# Substitutions in an antibody Fv modelled against a Dioscorea Bet v I family protein

The target was a Bet v I/Major latex protein domain-containing protein from Dioscorea, of which the sequence shown may be a single domain. The binding site combined helical surfaces with neighbouring loops.

Target sequence: MVVGGFSEELKSSVSPARLWKAAVSHVHIMLPKISPQFVASMEIVQGDGGVGTIKVITFTHAIKELSVLKIHVDEVDEEKFHYKYSVVEGGNPNYESSSYKYKFEPSEDGGCLCKVSGEYKTIGDYEPTEQEKVLGKEGFLNTFMAIDAYLQANPNECA

Starting Fv: VH: QVQLVQSGAEVKKPGSSVKVSCKASGGTSSMIIYSWVRQAPGQGLEWMGGILTFIDTTNYAQKFQGRVTITADESTSTAYMELSSLRSEDTAVYYCARDSGVPSLGLSIWGQGTMVTVSS VL: DIQMTQSPSTLSASVGDRVTITCRASRDIKSLLAWYQQKPGKAPKLLIYLADDLASGVPSRFSGSGSGTEFTLTISSLQPDDFATYYCQQEFDVLHFTFGGGTKVEIK

A model of the two together, with the target as the first chain:
Amino acid sequence: MVVGGFSEELKSSVSPARLWKAAVSHVHIMLPKISPQFVASMEIVQGDGGVGTIKVITFTHAIKELSVLKIHVDEVDEEKFHYKYSVVEGGNPNYESSSYKYKFEPSEDGGCLCKVSGEYKTIGDYEPTEQEKVLGKEGFLNTFMAIDAYLQANPNECA
Amino acid sequence: QVQLVQSGAEVKKPGSSVKVSCKASGGTSSMIIYSWVRQAPGQGLEWMGGILTFIDTTNYAQKFQGRVTITADESTSTAYMELSSLRSEDTAVYYCARDSGVPSLGLSIWGQGTMVTVSS
Amino acid sequence: DIQMTQSPSTLSASVGDRVTITCRASRDIKSLLAWYQQKPGKAPKLLIYLADDLASGVPSRFSGSGSGTEFTLTISSLQPDDFATYYCQQEFDVLHFTFGGGTKVEIK
């Protein structure tokens, strides 16, 4: 079993509360709106946003290898802006598990220090390729950065 | 702020190929979509194709299918457009453009353009 | 391919006039439409995205409207700096963008 992942810190001019609304509590509304060219829909199919919630992302044909991603909410702390989810369908078939975390902390200028990370465990001794590791990391980071950029361009959204 | 800097003007003979580069400088390390757009003298804008760099997906306008190849090198933050079997009708300014990282916010960043002249 | 039909192809107006340019899509593209301004010898500049949202730094005299198949760019009070050619562009088909034919705005 091979364990790996990534950890990044990103600075944003957007407040923790706005990022939380867009990336966590209202992500099923925001993601299809921000990236309609890639995300056809996102739905909460079980739960109300708390721990145990299941969310399903349906992609457009622009994403050739993947039509659906299903995630499970593992941790939600609305006071500290801590969020964790696991991929339960549509992930890398050579992974036993994969998960992603957000932690949003206020910065001095009213923005956010965004601590984001991902973790995977492989099935057996499978060694992920560099491309597989980069693709998982970049897919997650590009989605987060798109949300952040959208909020900067639309200061009244998720206010 | 991201800037796109394109390679210099080119004069080409019919039947040859041209490869135009587009280097991103400043800003973020990843781009979601590069687009290549050309404009013949006195004419409108014509989309040629694009590449989604993070999943290496390309698509081309049907008019250019088979003659155009769009690639990207993430290590150098550079996109390329190569057009083969050049004709005089390919004389145009060639632009690269990209979004800000959010495709729905339009093509906010444009290169300066590269003049390609095809003459015998 | 999604065809974008833009009208008029040319218009003449005076400083202070209200200018309206229209763009029609061959199919429903929701609100996934952008407007660009291009001056001679320069690259296009993004004005409007998502049909009605102003890009950063664009003067408030510019506005966009529409959804589905019909879209409008309006300049509420034309200024000398607005002499340019304007293009619409659909973003609905992410790997098959198409532009309108352009509208040249000439100041009298």

Residues are numbered sequentially along each chain, without an antibody numbering scheme. Antibody residues carry the label VH or VL, and all others belong to the target. All structures and binding outcomes here are predictions, with no affinity measurements behind them.

In the starting model, VH Ile33, VH Leu52, VH Pro103 and VL Val94 gathered around target Phe38. VH Val102 lay against helical Ala146, Ala149 and Tyr150, while VL Tyr49 hydrogen-bonded to Asn154. Each design was built on and compared with the baseline, the best design up to that point.

## 1. VH G101A

VH Gly101, in CDR-H3, only grazed target Ala146. Alanine was predicted to be damaging, and the variant could not be placed reliably on the target. Glycine allows backbone angles that other residues disfavor, so this loop may have needed that freedom.

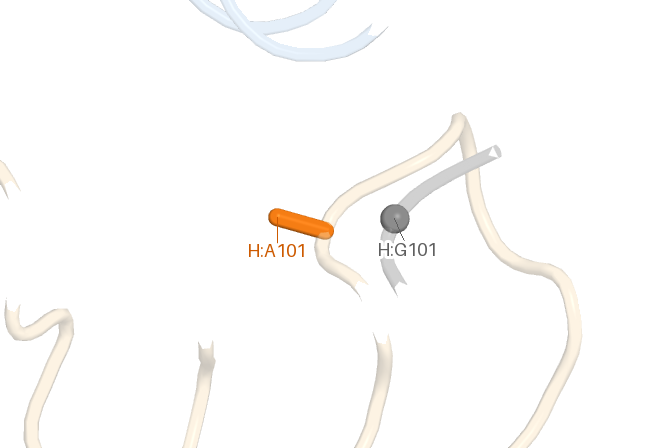
VH G101A, with no target residue near enough to draw; close-ups show the old side chain in gray, the new in orange and target residues in blue. The close-ups each come from a single predicted structure, whose polar contacts are dashed; some don't hold up in repeat predictions, and the text doesn't count them.

## 2. VH I55L

In CDR-H2, VH Ile55 made marginal contact with target Ala62, Ile63 and Leu135. The leucine variant was predicted to bind worse and had no dependable binding geometry. Since the isomers are similarly hydrophobic, the position of the branch may have mattered.

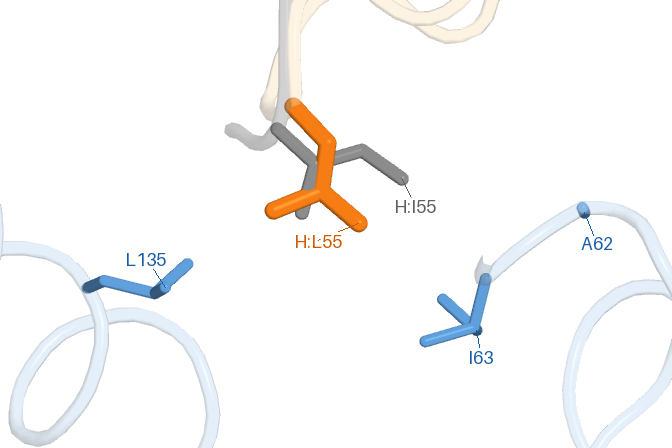
VH I55L beside target Ala62, Ile63 and Leu135.

## 3. VH L52V + VH S104L

VH Leu52 (CDR-H2) rested against target Phe38, while VH Ser104 (CDR-H3) hydrogen-bonded to the Ile34 backbone and touched Pro36. Together the substitutions were predicted to be damaging, leaving the complex uncertain. Valine has a shorter reach and leucine lacks a hydroxyl, so either substitution could have been responsible.

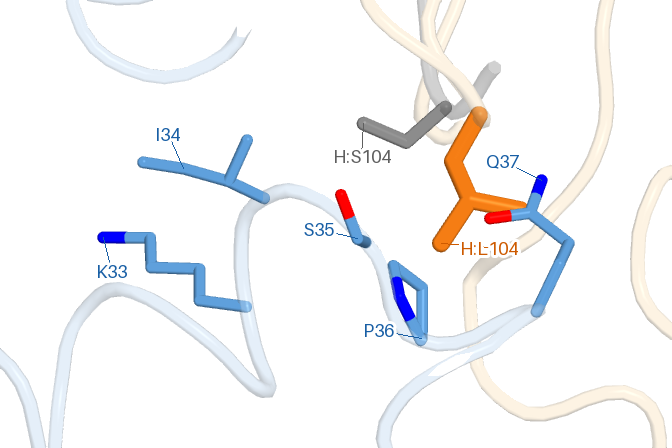
VH S104L with target Lys33 through Gln37.

## 4. VH S104Y

Here VH Ser104, with its bond to the target Ile34 backbone and its contact with Pro36, was replaced alone. Worse binding was predicted, and no convincing orientation emerged. Tyrosine carries its hydroxyl at the far end of a bulky ring, probably a poor substitute for serine so close to the target backbone.

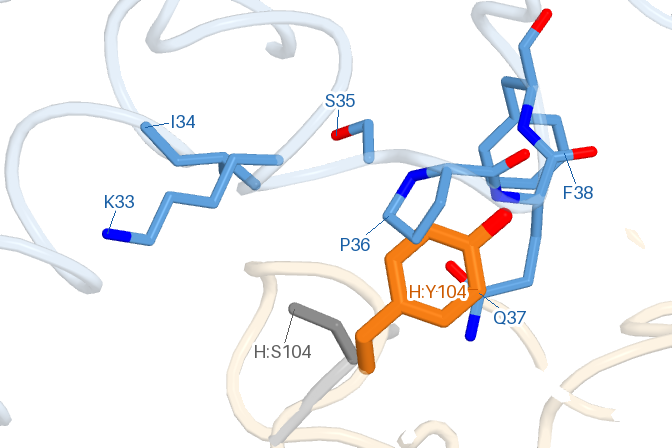
VH S104Y with target Lys33 through Phe38.

## 5. VH F54N + VL L32N

VH Phe54 (CDR-H2) brushed target Leu135, Glu138 and Asn142, and VL Leu32 (CDR-L1) leaned on Pro36. The double variant was predicted to bind worse, with its placement unresolved. Exchanging hydrophobic side chains for small amides may have removed useful packing, although the two effects could not be separated.

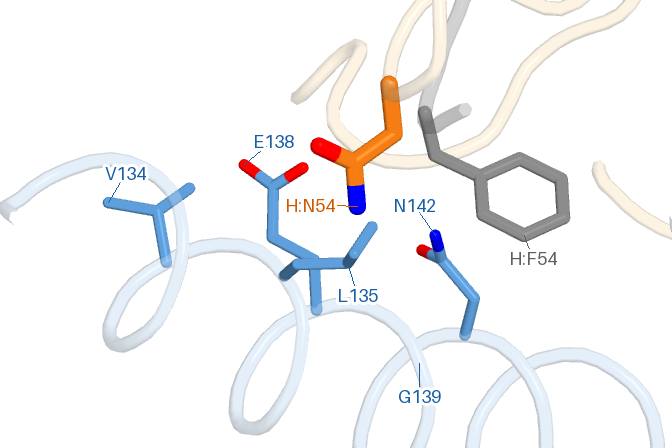
VH F54N near target Val134, Leu135, Glu138, Gly139 and Asn142.

## 6. VL V94M

VL Val94, in CDR-L3, sat against target Gln37 and Phe38. Methionine at this position was predicted to be damaging and yielded no trustworthy complex. A longer, more flexible side chain may have fitted poorly in the space occupied by compact valine.

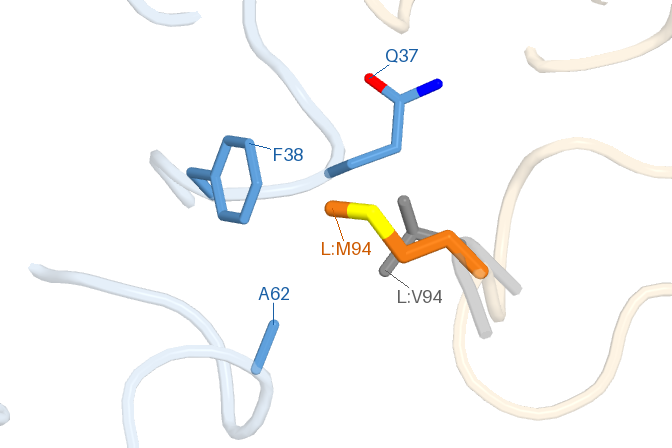
VL V94M beside target Gln37, Phe38 and Ala62.

## 7. VH I33L

VH Ile33, in CDR-H1, contacted the ring of target Phe38. With leucine, the Fv was predicted to bind worse, and its orientation was uncertain. As at VH position 55, hydrophobicity alone seemed insufficient, suggesting a preference for the β-branched shape.

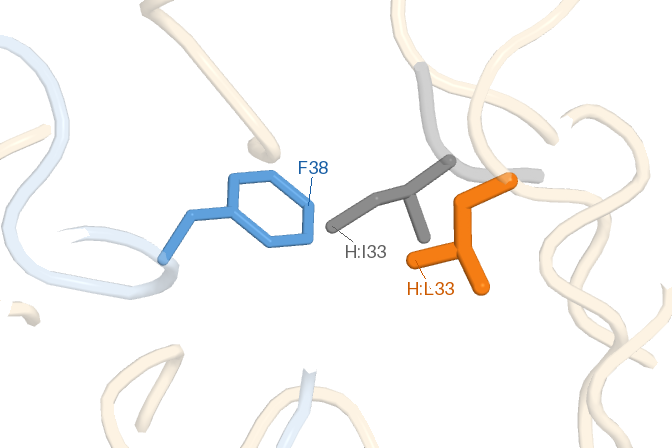
VH I33L next to target Phe38.

## 8. VH D99N

VH Asp99, at the base of CDR-H3, had no persistent contact with the target. Its replacement by asparagine was predicted to be advantageous, and this design became the baseline.

VH Asn99 also stayed clear of the target, but the Fv shifted. VH Met31 gained contact with Phe38, and VH Leu105 with Gln37 and Phe38. VH Ile33 and VH Pro103 left Phe38, and the latter lost its backbone hydrogen bond to Gln37. Removing the charge may have altered how CDR-H3 sat, though the contacts do not directly explain the gain.

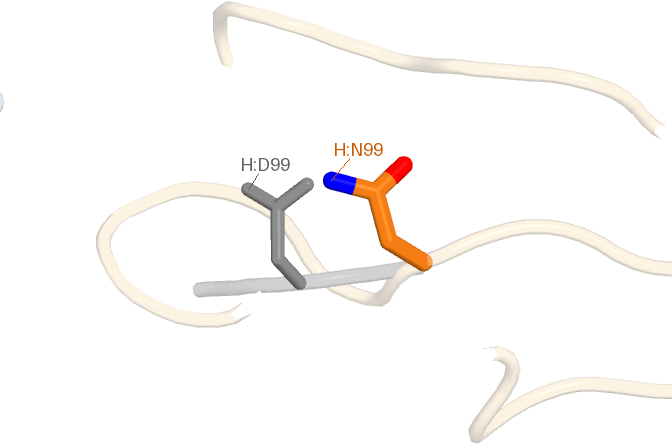
VH D99N, with no target residue close enough to be shown.

## 9. VH S29R + VL F97Y

Neither VH Ser29 (CDR-H1) nor VL Phe97 (CDR-L3) consistently touched the target. The combination was predicted to bind better, and both substitutions were carried forward.

VH Arg29 formed salt bridges with target Glu8 and Glu138 and lay against Leu141, whereas VL Tyr97 made no lasting contact. The Fv moved again: the VH Ser30 backbone hydrogen-bonded to Asn142, VH Met31 traded Phe38 and Asn142 for Ser35 and Thr143, and VH Thr57 drew away from Lys64. A long cationic side chain plausibly suited the acidic patch, but neither substitution was tested alone.

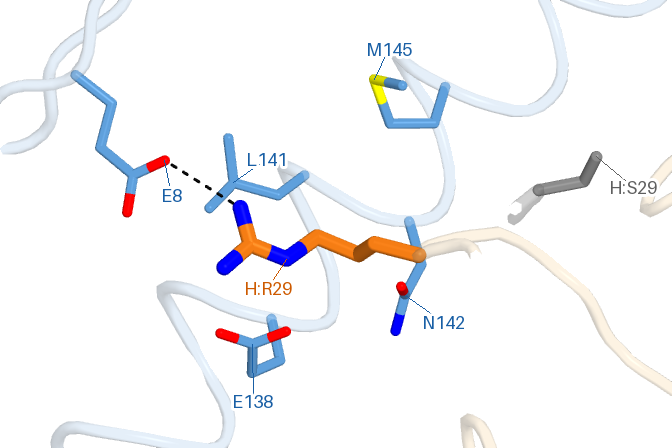
VH S29R with target Glu8, Glu138, Leu141, Asn142 and Met145.

## 10. VH S104G + VH S108D

VH Ser104 now hydrogen-bonded to the backbone of target Lys33 and Ile34 and touched Pro36, while VH Ser108, also in CDR-H3, had no stable contact. This pair was predicted to be severely damaging and gave no reliable complex. Glycine removed the hydroxyl and may have loosened the loop, while aspartate added a negative charge near its base. Either or both could explain the loss.

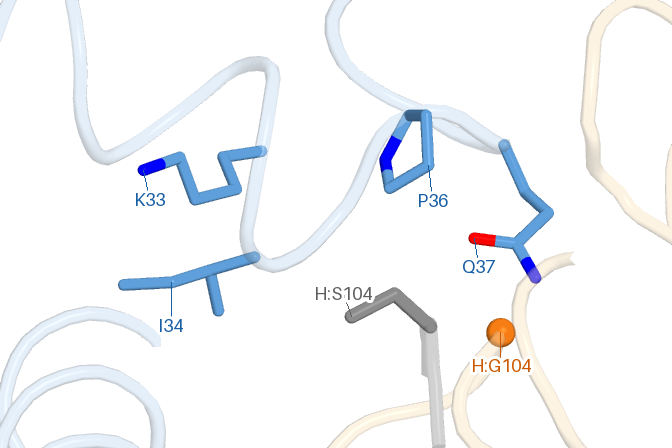
VH S104G beside target Lys33, Ile34, Pro36 and Gln37.

## 11. VH M31Q

VH Met31, in CDR-H1, nestled against target Ser35, Thr143 and Ala146. Glutamine was predicted to be tolerated, with about the same binding, and the baseline was kept.

VH Gln31 hydrogen-bonded to Ser35 and touched Phe38 and Ala146. VH Val102 moved from Ala149 and Tyr150 to Ser35 and Ala146, and VH Pro103 from Ser35 to Gln37. The new polar contact may have been offset by this repacking.

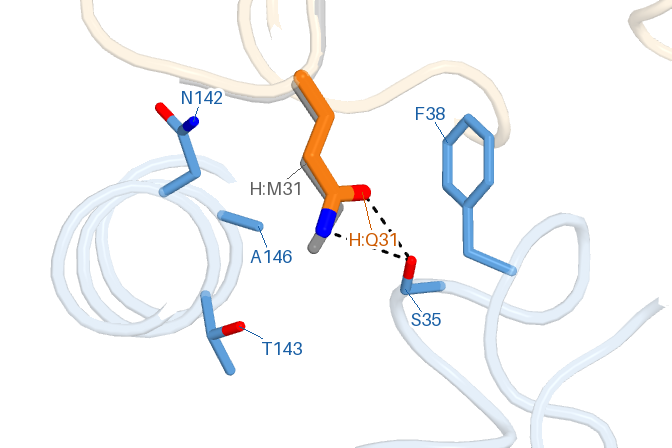
VH M31Q among target Ser35, Phe38, Asn142, Thr143 and Ala146.

## 12. VH S30N + VL L95T

VH Ser30 (CDR-H1) bonded through its backbone to target Asn142 and touched Met145, while VL Leu95 (CDR-L3) just reached Ala62. The variant was predicted to bind worse.

VL Thr95 lay against Ala62, and both it and VL Asp93 hydrogen-bonded to His61. VH Thr57 regained Lys64. However, VH Asn30 only skimmed Asn142 and Met145, and VH Met31 left Ser35, Thr143 and Ala146 for Phe38. The weakened CDR-H1 grip on the helix may have outweighed the new loop contacts.

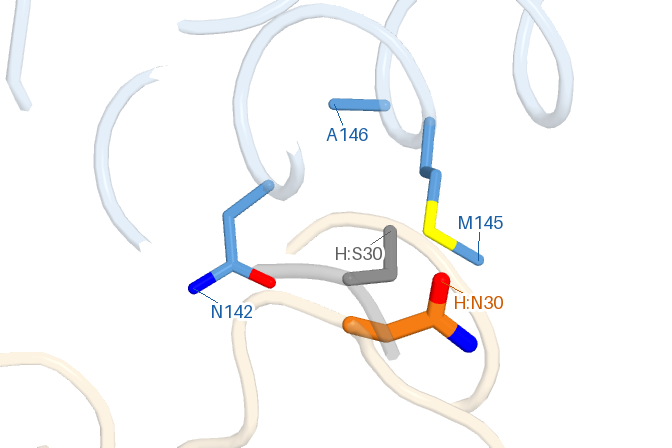
VH S30N near target Asn142, Met145 and Ala146.

## 13. VH S30G + VH M31Q

These substitutions replaced VH Ser30, which engaged target Asn142 and Met145, and VH Met31, which touched Ser35, Thr143 and Ala146. They were predicted to be advantageous and formed the new baseline.

VH Gly30 kept the backbone bond to Asn142, and VH Arg29 took up contact with Met145. VH Gln31 hydrogen-bonded to Ser35 and Thr143 while resting on Thr143 and Ala146. Because VH M31Q alone had been neutral, glycine appeared to make the difference, perhaps by letting the glutamine settle between the two target hydroxyls.

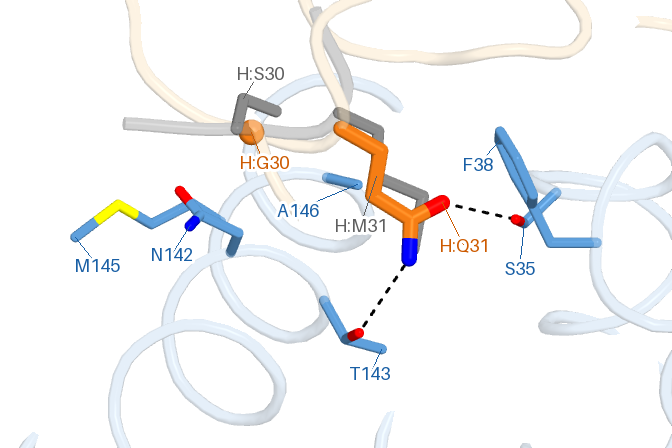
VH S30G + VH M31Q with target Ser35, Phe38, Asn142, Thr143, Met145 and Ala146.

## 14. VH G30N + VH T57D

The VH Gly30 backbone bonded to target Asn142, and VH Thr57 (CDR-H2) lightly touched Lys64. Far worse binding was predicted for this pair, so the baseline stood.

VH Asp57 formed a salt bridge with Lys64. VH Asn30 touched Met145 but lacked the bond to Asn142, while VH Arg29 lost Met145 and VH Gln31 lost Thr143. As in design 12, asparagine may have pushed CDR-H1 off the helix, although it was never tested alone.

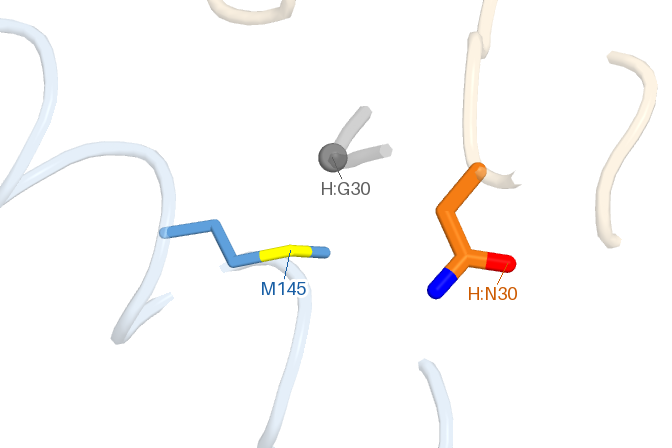
VH G30N beside target Met145.

## What the predictions favor

Design 13 was the best overall and was predicted to bind far better than the starting Fv, with a confidently modelled interface. It carried VH S29R + VH S30G + VH M31Q + VH D99N + VL F97Y.

Final Fv: VH: QVQLVQSGAEVKKPGSSVKVSCKASGGTRGQIIYSWVRQAPGQGLEWMGGILTFIDTTNYAQKFQGRVTITADESTSTAYMELSSLRSEDTAVYYCARNSGVPSLGLSIWGQGTMVTVSS VL: DIQMTQSPSTLSASVGDRVTITCRASRDIKSLLAWYQQKPGKAPKLLIYLADDLASGVPSRFSGSGSGTEFTLTISSLQPDDFATYYCQQEFDVLHYTFGGGTKVEIK

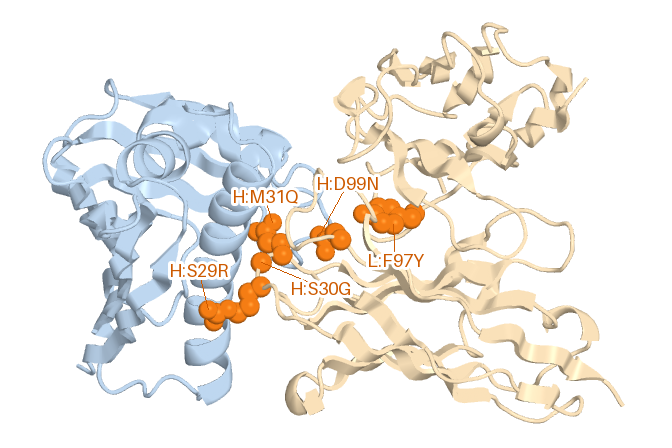
The final complex, with the target in pale blue, the Fv in pale orange and side chains that differ from the start as orange spheres.

The predictions favor closely fitted hydrophobic side chains around target Phe38, which in the final model contacted VH Ile33, Leu52, Phe54, Ile55 and Pro103, as well as VL Val94. VL Leu32 covered Pro36, and VH Val102 and Leu105 covered Tyr150. The exposed backbone of target Lys33 and Ile34 was best served by the short hydroxyl side chain of VH Ser104.

Along the target helix, the models favor VH Gly30 for a close backbone approach to Asn142 and, alongside it, VH Gln31 to bridge Ser35 and Thr143. VH Arg29 belonged to this arrangement, although its salt bridges were not evident in the final model, where it lay against Met145. Within CDR-H3, neutral VH Asn99 was preferred to aspartate.

The predictions argue against reshaping VH Ile33, VH Ile55 or VL Val94 even conservatively, enlarging VH Gly101, or replacing VH Ser104. Asparagine at VH position 30 is also suspect: new polar contacts with target His61 or Lys64 did not compensate in designs where CDR-H1 lost its hold on the helix.